# Tuning a minibinder against a Cleopatravirinae tail fiber protein

The target is a tail fiber protein from Cleopatravirinae, or possibly one domain of it.

Target sequence: MISIDQVPVELSKAKGKLDNAKSDLSAFDLNAPVDKVKVFIDCIDGWVLVEHAVLRALLVDEVNKAQAAFDELDELNTLLNNTLNDALKGK

Starting binder: QPPKRRTRVRMAYQARGPRPLPPRIPRLILREILRALAQPPGQIRAALRARFEVEPGNPNDYSPFSEENLVVHDFDFDDDEIEALARQ

The two are predicted to dock like this:
Amino acid sequence: MISIDQVPVELSKAKGKLDNAKSDLSAFDLNAPVDKVKVFIDCIDGWVLVEHAVLRALLVDEVNKAQAAFDELDELNTLLNNTLNDALKGK
Amino acid sequence: QPPKRRTRVRMAYQARGPRPLPPRIPRLILREILRALAQPPGQIRAALRARFEVEPGNPNDYSPFSEENLVVHDFDFDDDEIEALARQ
């Protein structure tokens, strides 16, 4: 549970994470820095193959998650501001 | 208390320039792999295959990569590190 004092701080953090995720995806599309990645894992004695499309999908997933987290905090912040404005009007 | 299990992970790719990938991208790949490694041992392959193609192999066989601009990173994780990093 986030205290009312922490909502603006957490919203700012969520915005930063969202901006970073969007920047990562944009730079990946612009620069195409790698075609594929292989990852060997000793406990399965095998390679995991991360093709360009899969890697891009991971970056998109990060944007989507960061967007959802930001939207949730943004909605909460708006609700709190509306509640405070109503209280200050004597309603 | 039994000794902690350690898992070795080797990441390989061919860079399309003089520099390795920005660190966020390898970290993202590792996080997804570590989430699978946090599963019970009998479920690890299935968890990996939900998102990735998995092939048996030799850790020194980098085909079809050539040696030009080949980047190799080695990592070593214990079970506590796997659990902690998988949750990020």
């Amino acid at each position: 549970m986030i205290s009312i004092d922490q909502v603006p701080v957490e919203l700012s953090k969520a915005k930063g994470k969202l901006d970073n995720a969007k920047s990562d995806l944009s730079a990946f599309d612009l620069n195409a820095p790698v075609d594929k990645v292989k990852v060997f894992i000793d406990c399965i004695d095998g390679w995991v193959l991360v093709e360009h499309a899969v890697l891009r999908a991971l970056l998109v997933d990060e944007v989507n998650k960061a967007q959802a987290a930001f939207d949730e905090l943004d909605e909460l912040n708006t609700l709190l501001n509306n509640t405070l404005n109503d209280a200050l009007k004597g309603k | 208390q039994p000794p902690k299990r350690r898992t070795r992970v080797r990441m390989a790719y061919q860079a399309r320039g003089p520099r390795p990938l920005p660190p966020r991208i390898p970290r993202l790949i590792l996080r997804e792999i570590l989430r699978a490694l946090a599963q019970p041992p009998g479920q690890i392959r299935a968890a990996l295959r939900a998102r990735f193609e998995v092939e048996p192999g030799n850790p020194n066989d980098y085909s079809p990569f050539s040696e030009e601009n080949l980047v190799v990173h080695d990592f070593d994780f214990d079970d506590d590190e796997i659990e902690a990093l998988a949750r990020q």

All structures and binding outcomes here are computed predictions, not laboratory measurements.

## Thr7His and Arg8Ala

Problem: In the binder's first strand, Thr7 grazes target residues Ile41 to Cys43, while Arg8 hydrogen-bonds through its backbone to target Asp42. What do histidine and alanine do here?

Solution: The pair is predicted to be tolerated, and the starting design remains the baseline. His7 rests against Cys43, and Ala8 keeps the backbone bonds, which probably need no long side chain.

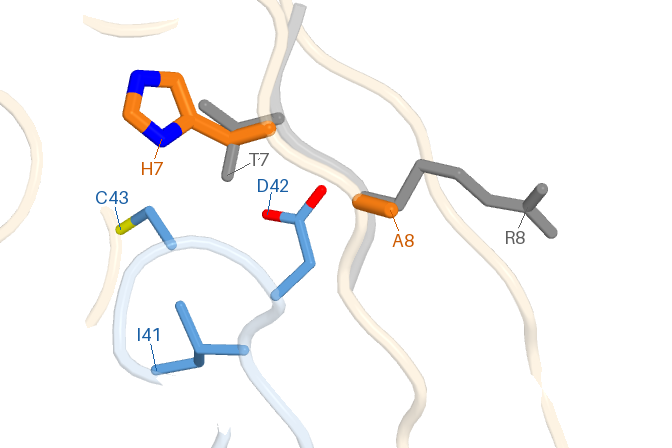
Thr7His and Arg8Ala beside target Ile41, Asp42 and Cys43, with old side chains gray, new ones orange and target residues blue. Here and below, any dashes link polar atoms that lie close in one sampled model; some don't hold up in repeat predictions, and the text doesn't count them.

## Arg16Ser

Problem: The binder's loop residue Arg16 lies along target Ala32 to Asp35, forming a salt bridge with Asp35. Can serine stand in?

Solution: The mutant ranks level with the baseline, which stays. Ser16 loses the bridge but hydrogen-bonds to Pro33, suggesting the charge is dispensable here.

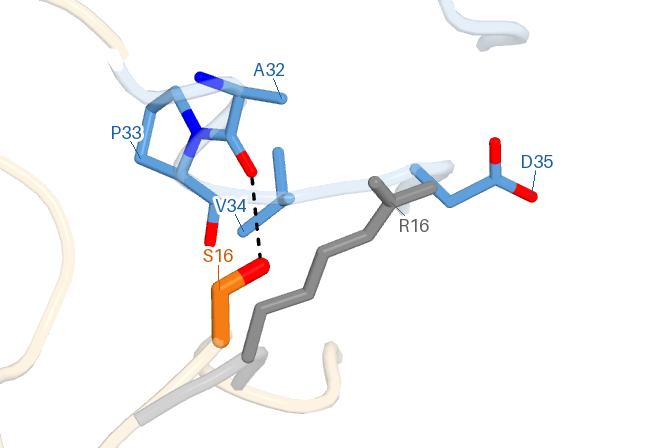
Arg16Ser with target Ala32 to Asp35.

## Leu48Met

Problem: Leu48, in the binder's second helix, presses against target Ile41 and Val48. How does methionine fare?

Solution: It is predicted to be tolerated but is not adopted. Similarly hydrophobic, it reaches the same partners.

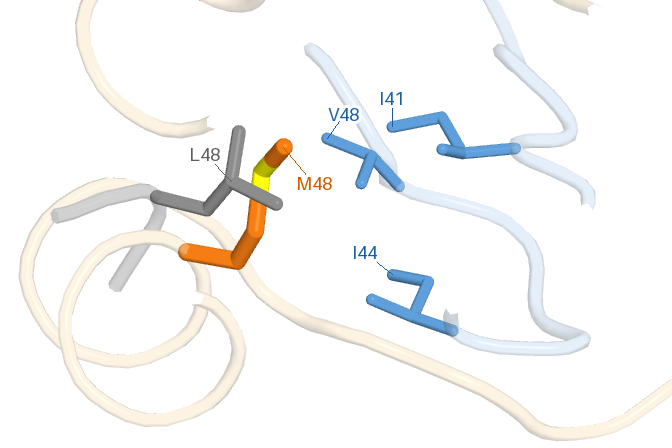
Leu48Met with target Ile41, Ile44 and Val48.

## Ser63Glu

Problem: The backbone of binder loop residue Ser63 hydrogen-bonds to target Lys38. What does a negative charge change?

Solution: The ranking hardly moves, so serine stays. Glu63 keeps the backbone bond without gaining a salt bridge.

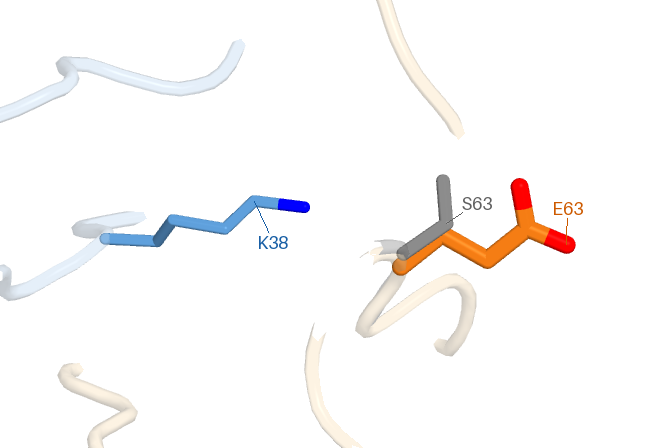
Ser63Glu beside target Lys38.

## Arg10Lys and Ile29Lys

Problem: Binder Arg10 pairs backbones with target Phe40, and Ile29, in the first helix, nestles against target Val37 and Leu55. What happens with lysine at both?

Solution: This mutant ranks far worse and is discarded. The model cannot place it reliably on the target. Burying Lys29's charge among hydrophobic residues is a plausible cause, though neither mutation is tested alone.

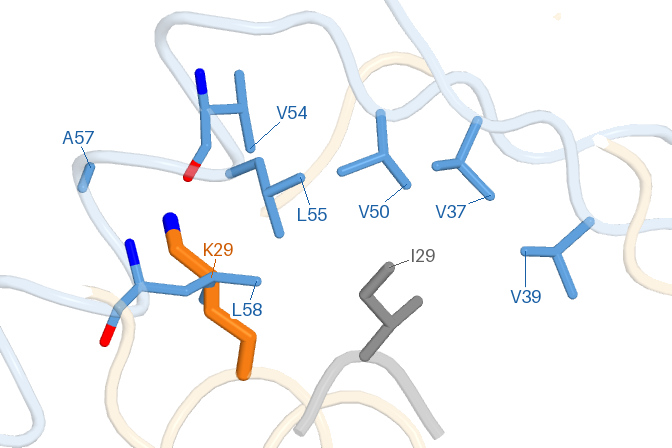
Ile29Lys, overlaid on the earlier design's pose, near target Val37, Val50 and Leu55.

## Arg8His

Problem: Binder Arg8 lies against target Asp42, held by backbone hydrogen bonds. Does histidine suit this spot?

Solution: Histidine is predicted to be tolerated, leaving the baseline unchanged. Like alanine, it preserves those bonds, so the backbone seems to matter most.

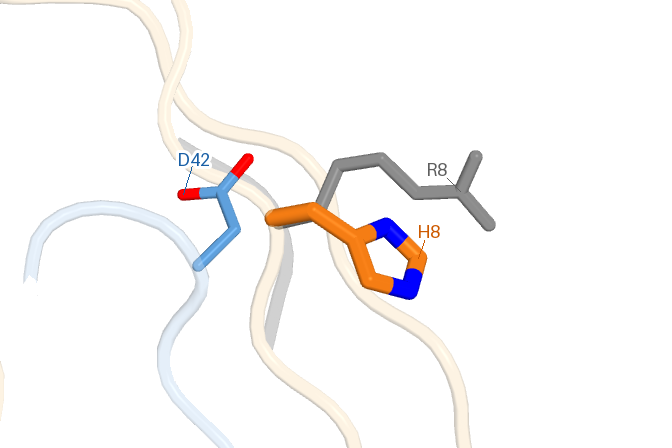
Arg8His beside target Asp42.

## Phe52Met

Problem: Phe52, in a binder loop, covers target Val48, Val50 and Val54. Is methionine a match for it?

Solution: The mutation is predicted to be damaging and is dropped. Met52 reaches only Val48; the broad ring probably covers this hydrophobic patch better.

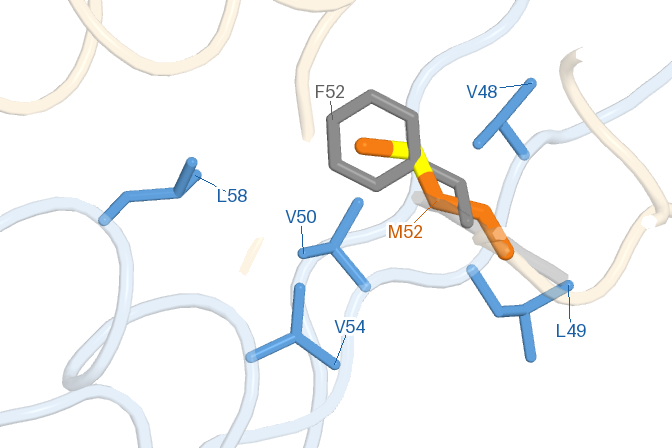
Phe52Met with target Val48, Val50 and Val54.

## Glu53Trp

Problem: In the binder's second strand, Glu53 pairs backbones with target Leu49 and leans on it, close to the like-charged target Glu51. What does tryptophan bring?

Solution: It ranks about the same and is not kept. The Leu49 contacts persist, and removing the charge clash apparently buys little.

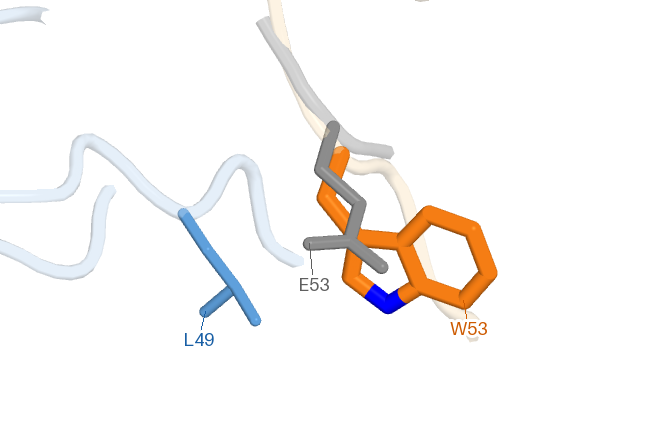
Glu53Trp beside target Leu49.

## Arg51Lys

Problem: Arg51, in the binder's second helix, touches target Leu58 and forms a salt bridge with target Asp61. How does lysine compare?

Solution: The mutant ranks better and becomes the baseline. Lys51 gives up both interactions and merely brushes target Val54, so the contacts do not explain the gain.

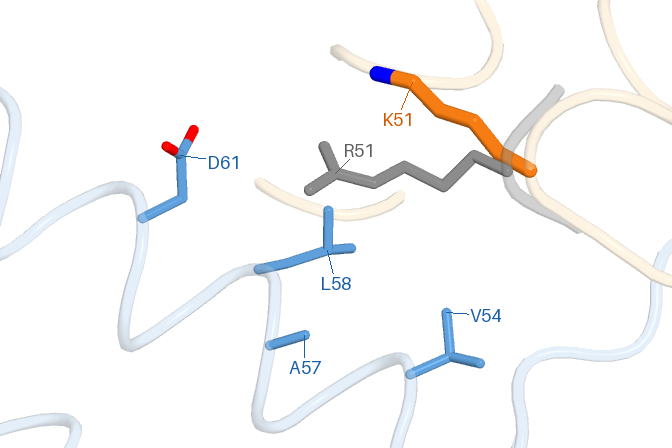
Arg51Lys with target Val54, Ala57, Leu58 and Asp61.

## Arg10Asp and Pro56Met

Problem: Binder Arg10 bonds to target Phe40's backbone, while Pro56, in the second strand, skims target Asp45 and Gly46. What follows from aspartate and methionine?

Solution: Together they are predicted to be severely damaging, and both are discarded. Asp10 retains its bond and Met56 meets Gly46, but neighboring binder Gly57 loses its backbone bond to Asp45. Either the charge reversal or the loss of proline's rigidity could be responsible.

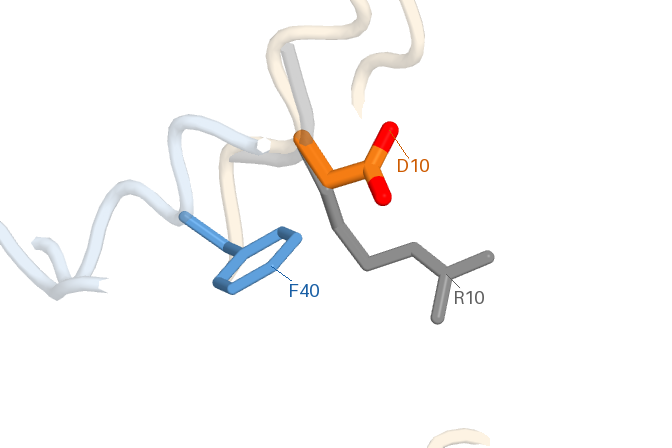
Arg10Asp beside target Phe40.

## Arg16Ser and Asn60Asp

Problem: Binder Arg16 contacts target Ala32, Pro33 and Asp35, whereas loop residue Asn60 has no lasting partner on the target. What if both change?

Solution: The pair ranks worse, so the baseline stands. Ser16 again holds only Pro33, and Asp60 finds no partner. Arg16Ser alone was neutral on the earlier baseline, which casts suspicion on Asn60Asp or the combination.

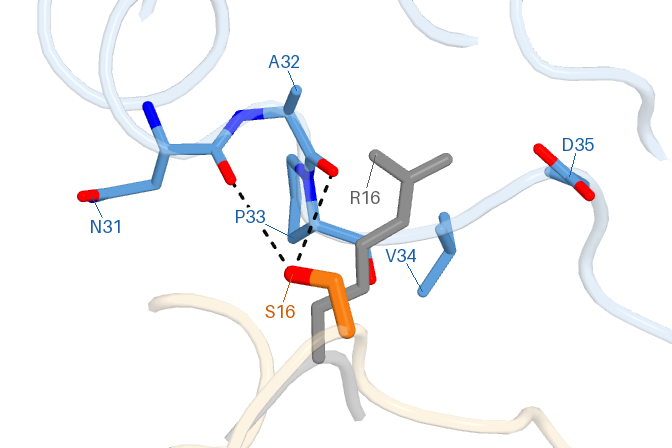
Arg16Ser with target Asn31 to Asp35.

## Pro22Ile and Pro26Met

Problem: Neither Pro22 nor Pro26, in the binder's first helix, touches the target consistently. What do isoleucine and methionine do there?

Solution: The pair is predicted to be advantageous and joins Lys51 in the baseline. Ile22 meets target Pro33, Met26 meets target Val34 and Val37, and binder Leu21 shifts from Val34 toward target Asp24, Ala27 and Phe28. Added hydrophobic contact and a helix freed of prolines may both help, though the mutations' shares cannot be separated.

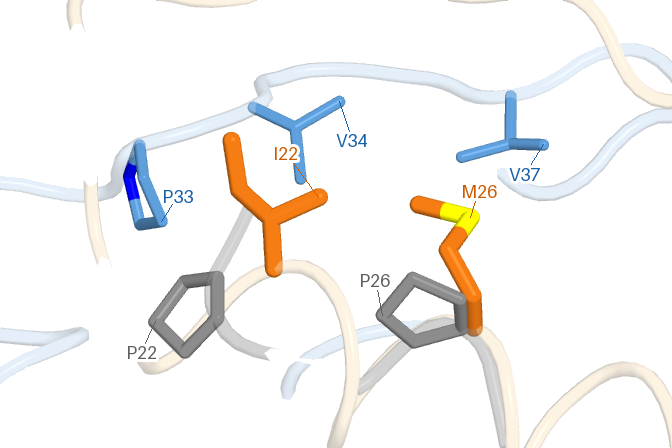
Pro22Ile and Pro26Met with target Pro33, Val34 and Val37.

## Ile33Gln

Problem: Further along that binder helix, Ile33 sits against target Val39 and Ile41. Can glutamine take its place?

Solution: It ranks far worse, and isoleucine stays. Gln33 touches target Val39 and Val48 but loses Ile41. A polar amide is probably costly to bury among these hydrophobic side chains.

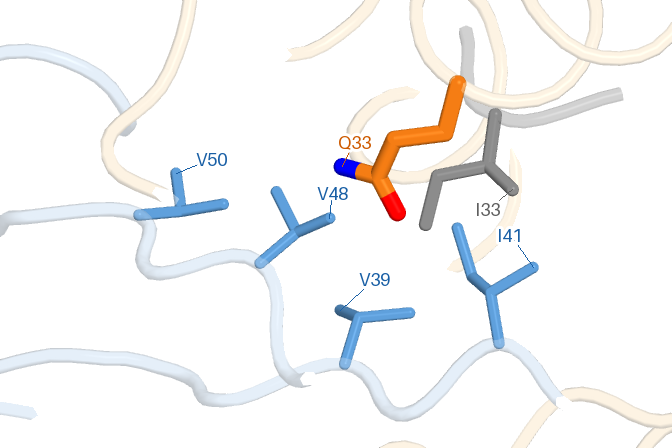
Ile33Gln with target Val39, Ile41, Val48 and Val50.

## Tyr13Val and Ser63Phe

Problem: Tyr13, in the binder's first strand, rests on target Val34 and Val37, and binder Ser63 bonds to target Lys38. How do valine and phenylalanine fare?

Solution: This combination is predicted to be damaging and is left behind. Val13 keeps both partners, but Phe63 loses Lys38, and the binder's first helix sheds contacts with target Pro33, Val37 and Leu59. Those losses may explain the drop, without singling out either mutation.

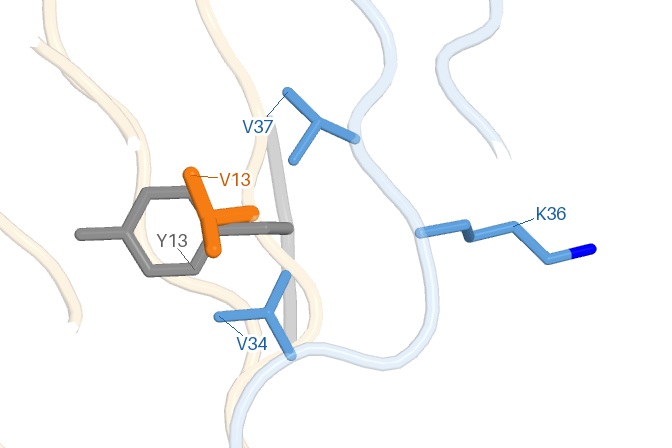
Tyr13Val with target Val34, Lys36 and Val37.

## Pro59Asp

Problem: Binder loop residue Pro59 lies on target Phe40. What does aspartate change?

Solution: The mutation is predicted to be tolerated, though not carried forward. Asp59 still touches Phe40, so proline appears inessential here.

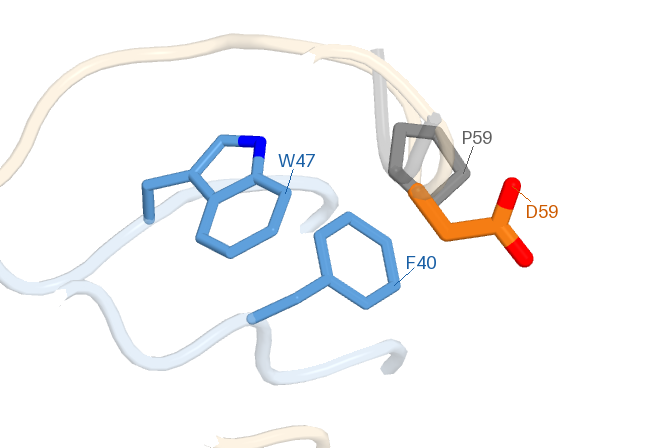
Pro59Asp with target Phe40 and Trp47.

## Gln14Asn and Arg31Lys

Problem: Binder Gln14, in the first strand, grazes target Pro33 and Val34. Arg31, in the first helix, forms a salt bridge with target Glu62 near the like-charged Lys65. What happens when both are shortened?

Solution: The mutant ranks alongside the baseline, which is retained. Asn14 remains peripheral, and Lys31 loses attraction and repulsion alike, perhaps an even trade.

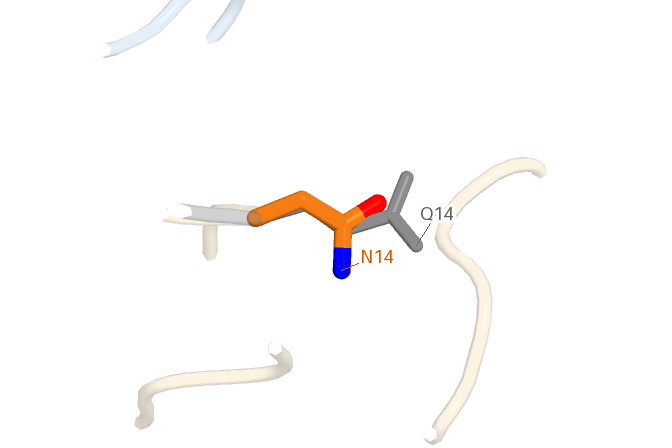
Gln14Asn, with no target residue near enough to draw.

## Glu53Thr

Problem: Binder Glu53 still pairs with and leans on target Leu49. How does threonine compare?

Solution: The ranking is essentially unchanged, and glutamate stays. Threonine, like tryptophan, preserves both interactions, suggesting that backbone pairing is what counts.

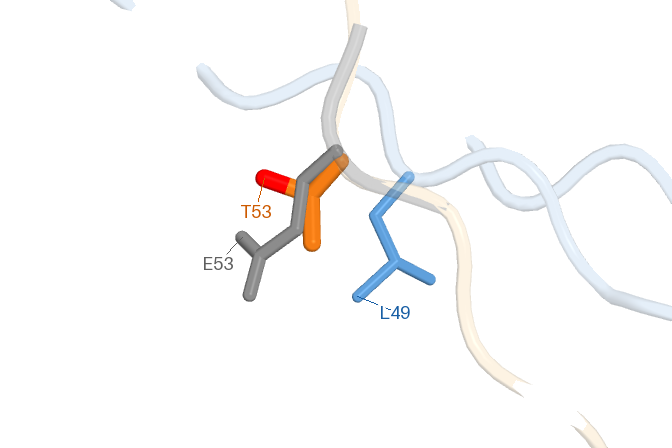
Glu53Thr beside target Leu49.

## The resulting design

The best design carries Pro22Ile, Pro26Met and Arg51Lys. It ranks far better than the start, and its interface is predicted with confidence.

Final binder: QPPKRRTRVRMAYQARGPRPLIPRIMRLILREILRALAQPPGQIRAALRAKFEVEPGNPNDYSPFSEENLVVHDFDFDDDEIEALARQ

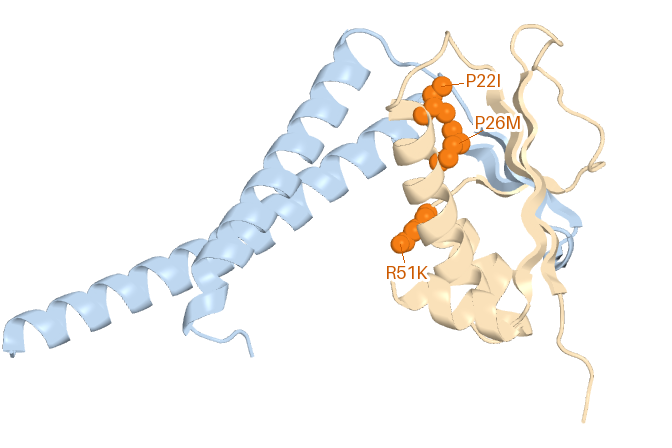
The final complex, with the target pale blue, the binder pale orange and side chains that differ from the start as orange spheres.

## What this target wants

The predictions favor backbone pairing along two target strands: binder positions 8, 10 and 12 with Asp42, Phe40 and Lys38, and positions 53 and 55 with Leu49 and Trp47. Side chains at 8 and 53 can vary widely, while both changes at 10 came in poorly ranked pairs.

They also favor hydrophobic cover. Binder Ile22 and Met26 together engage target Pro33, Val34 and Val37, while Ile29 and Ile33 face the surface around target Val37, Val39, Ile41 and Leu55. Binder position 48 accepts leucine or methionine, and position 52 prefers phenylalanine to methionine over the target's valines.

The salt bridges tested appear less important, and lysine outranks arginine at binder position 51 despite losing one. The predictions argue against a polar residue at 33, probably against a charge at 29 and, more tentatively, against prolines at 22 and 26.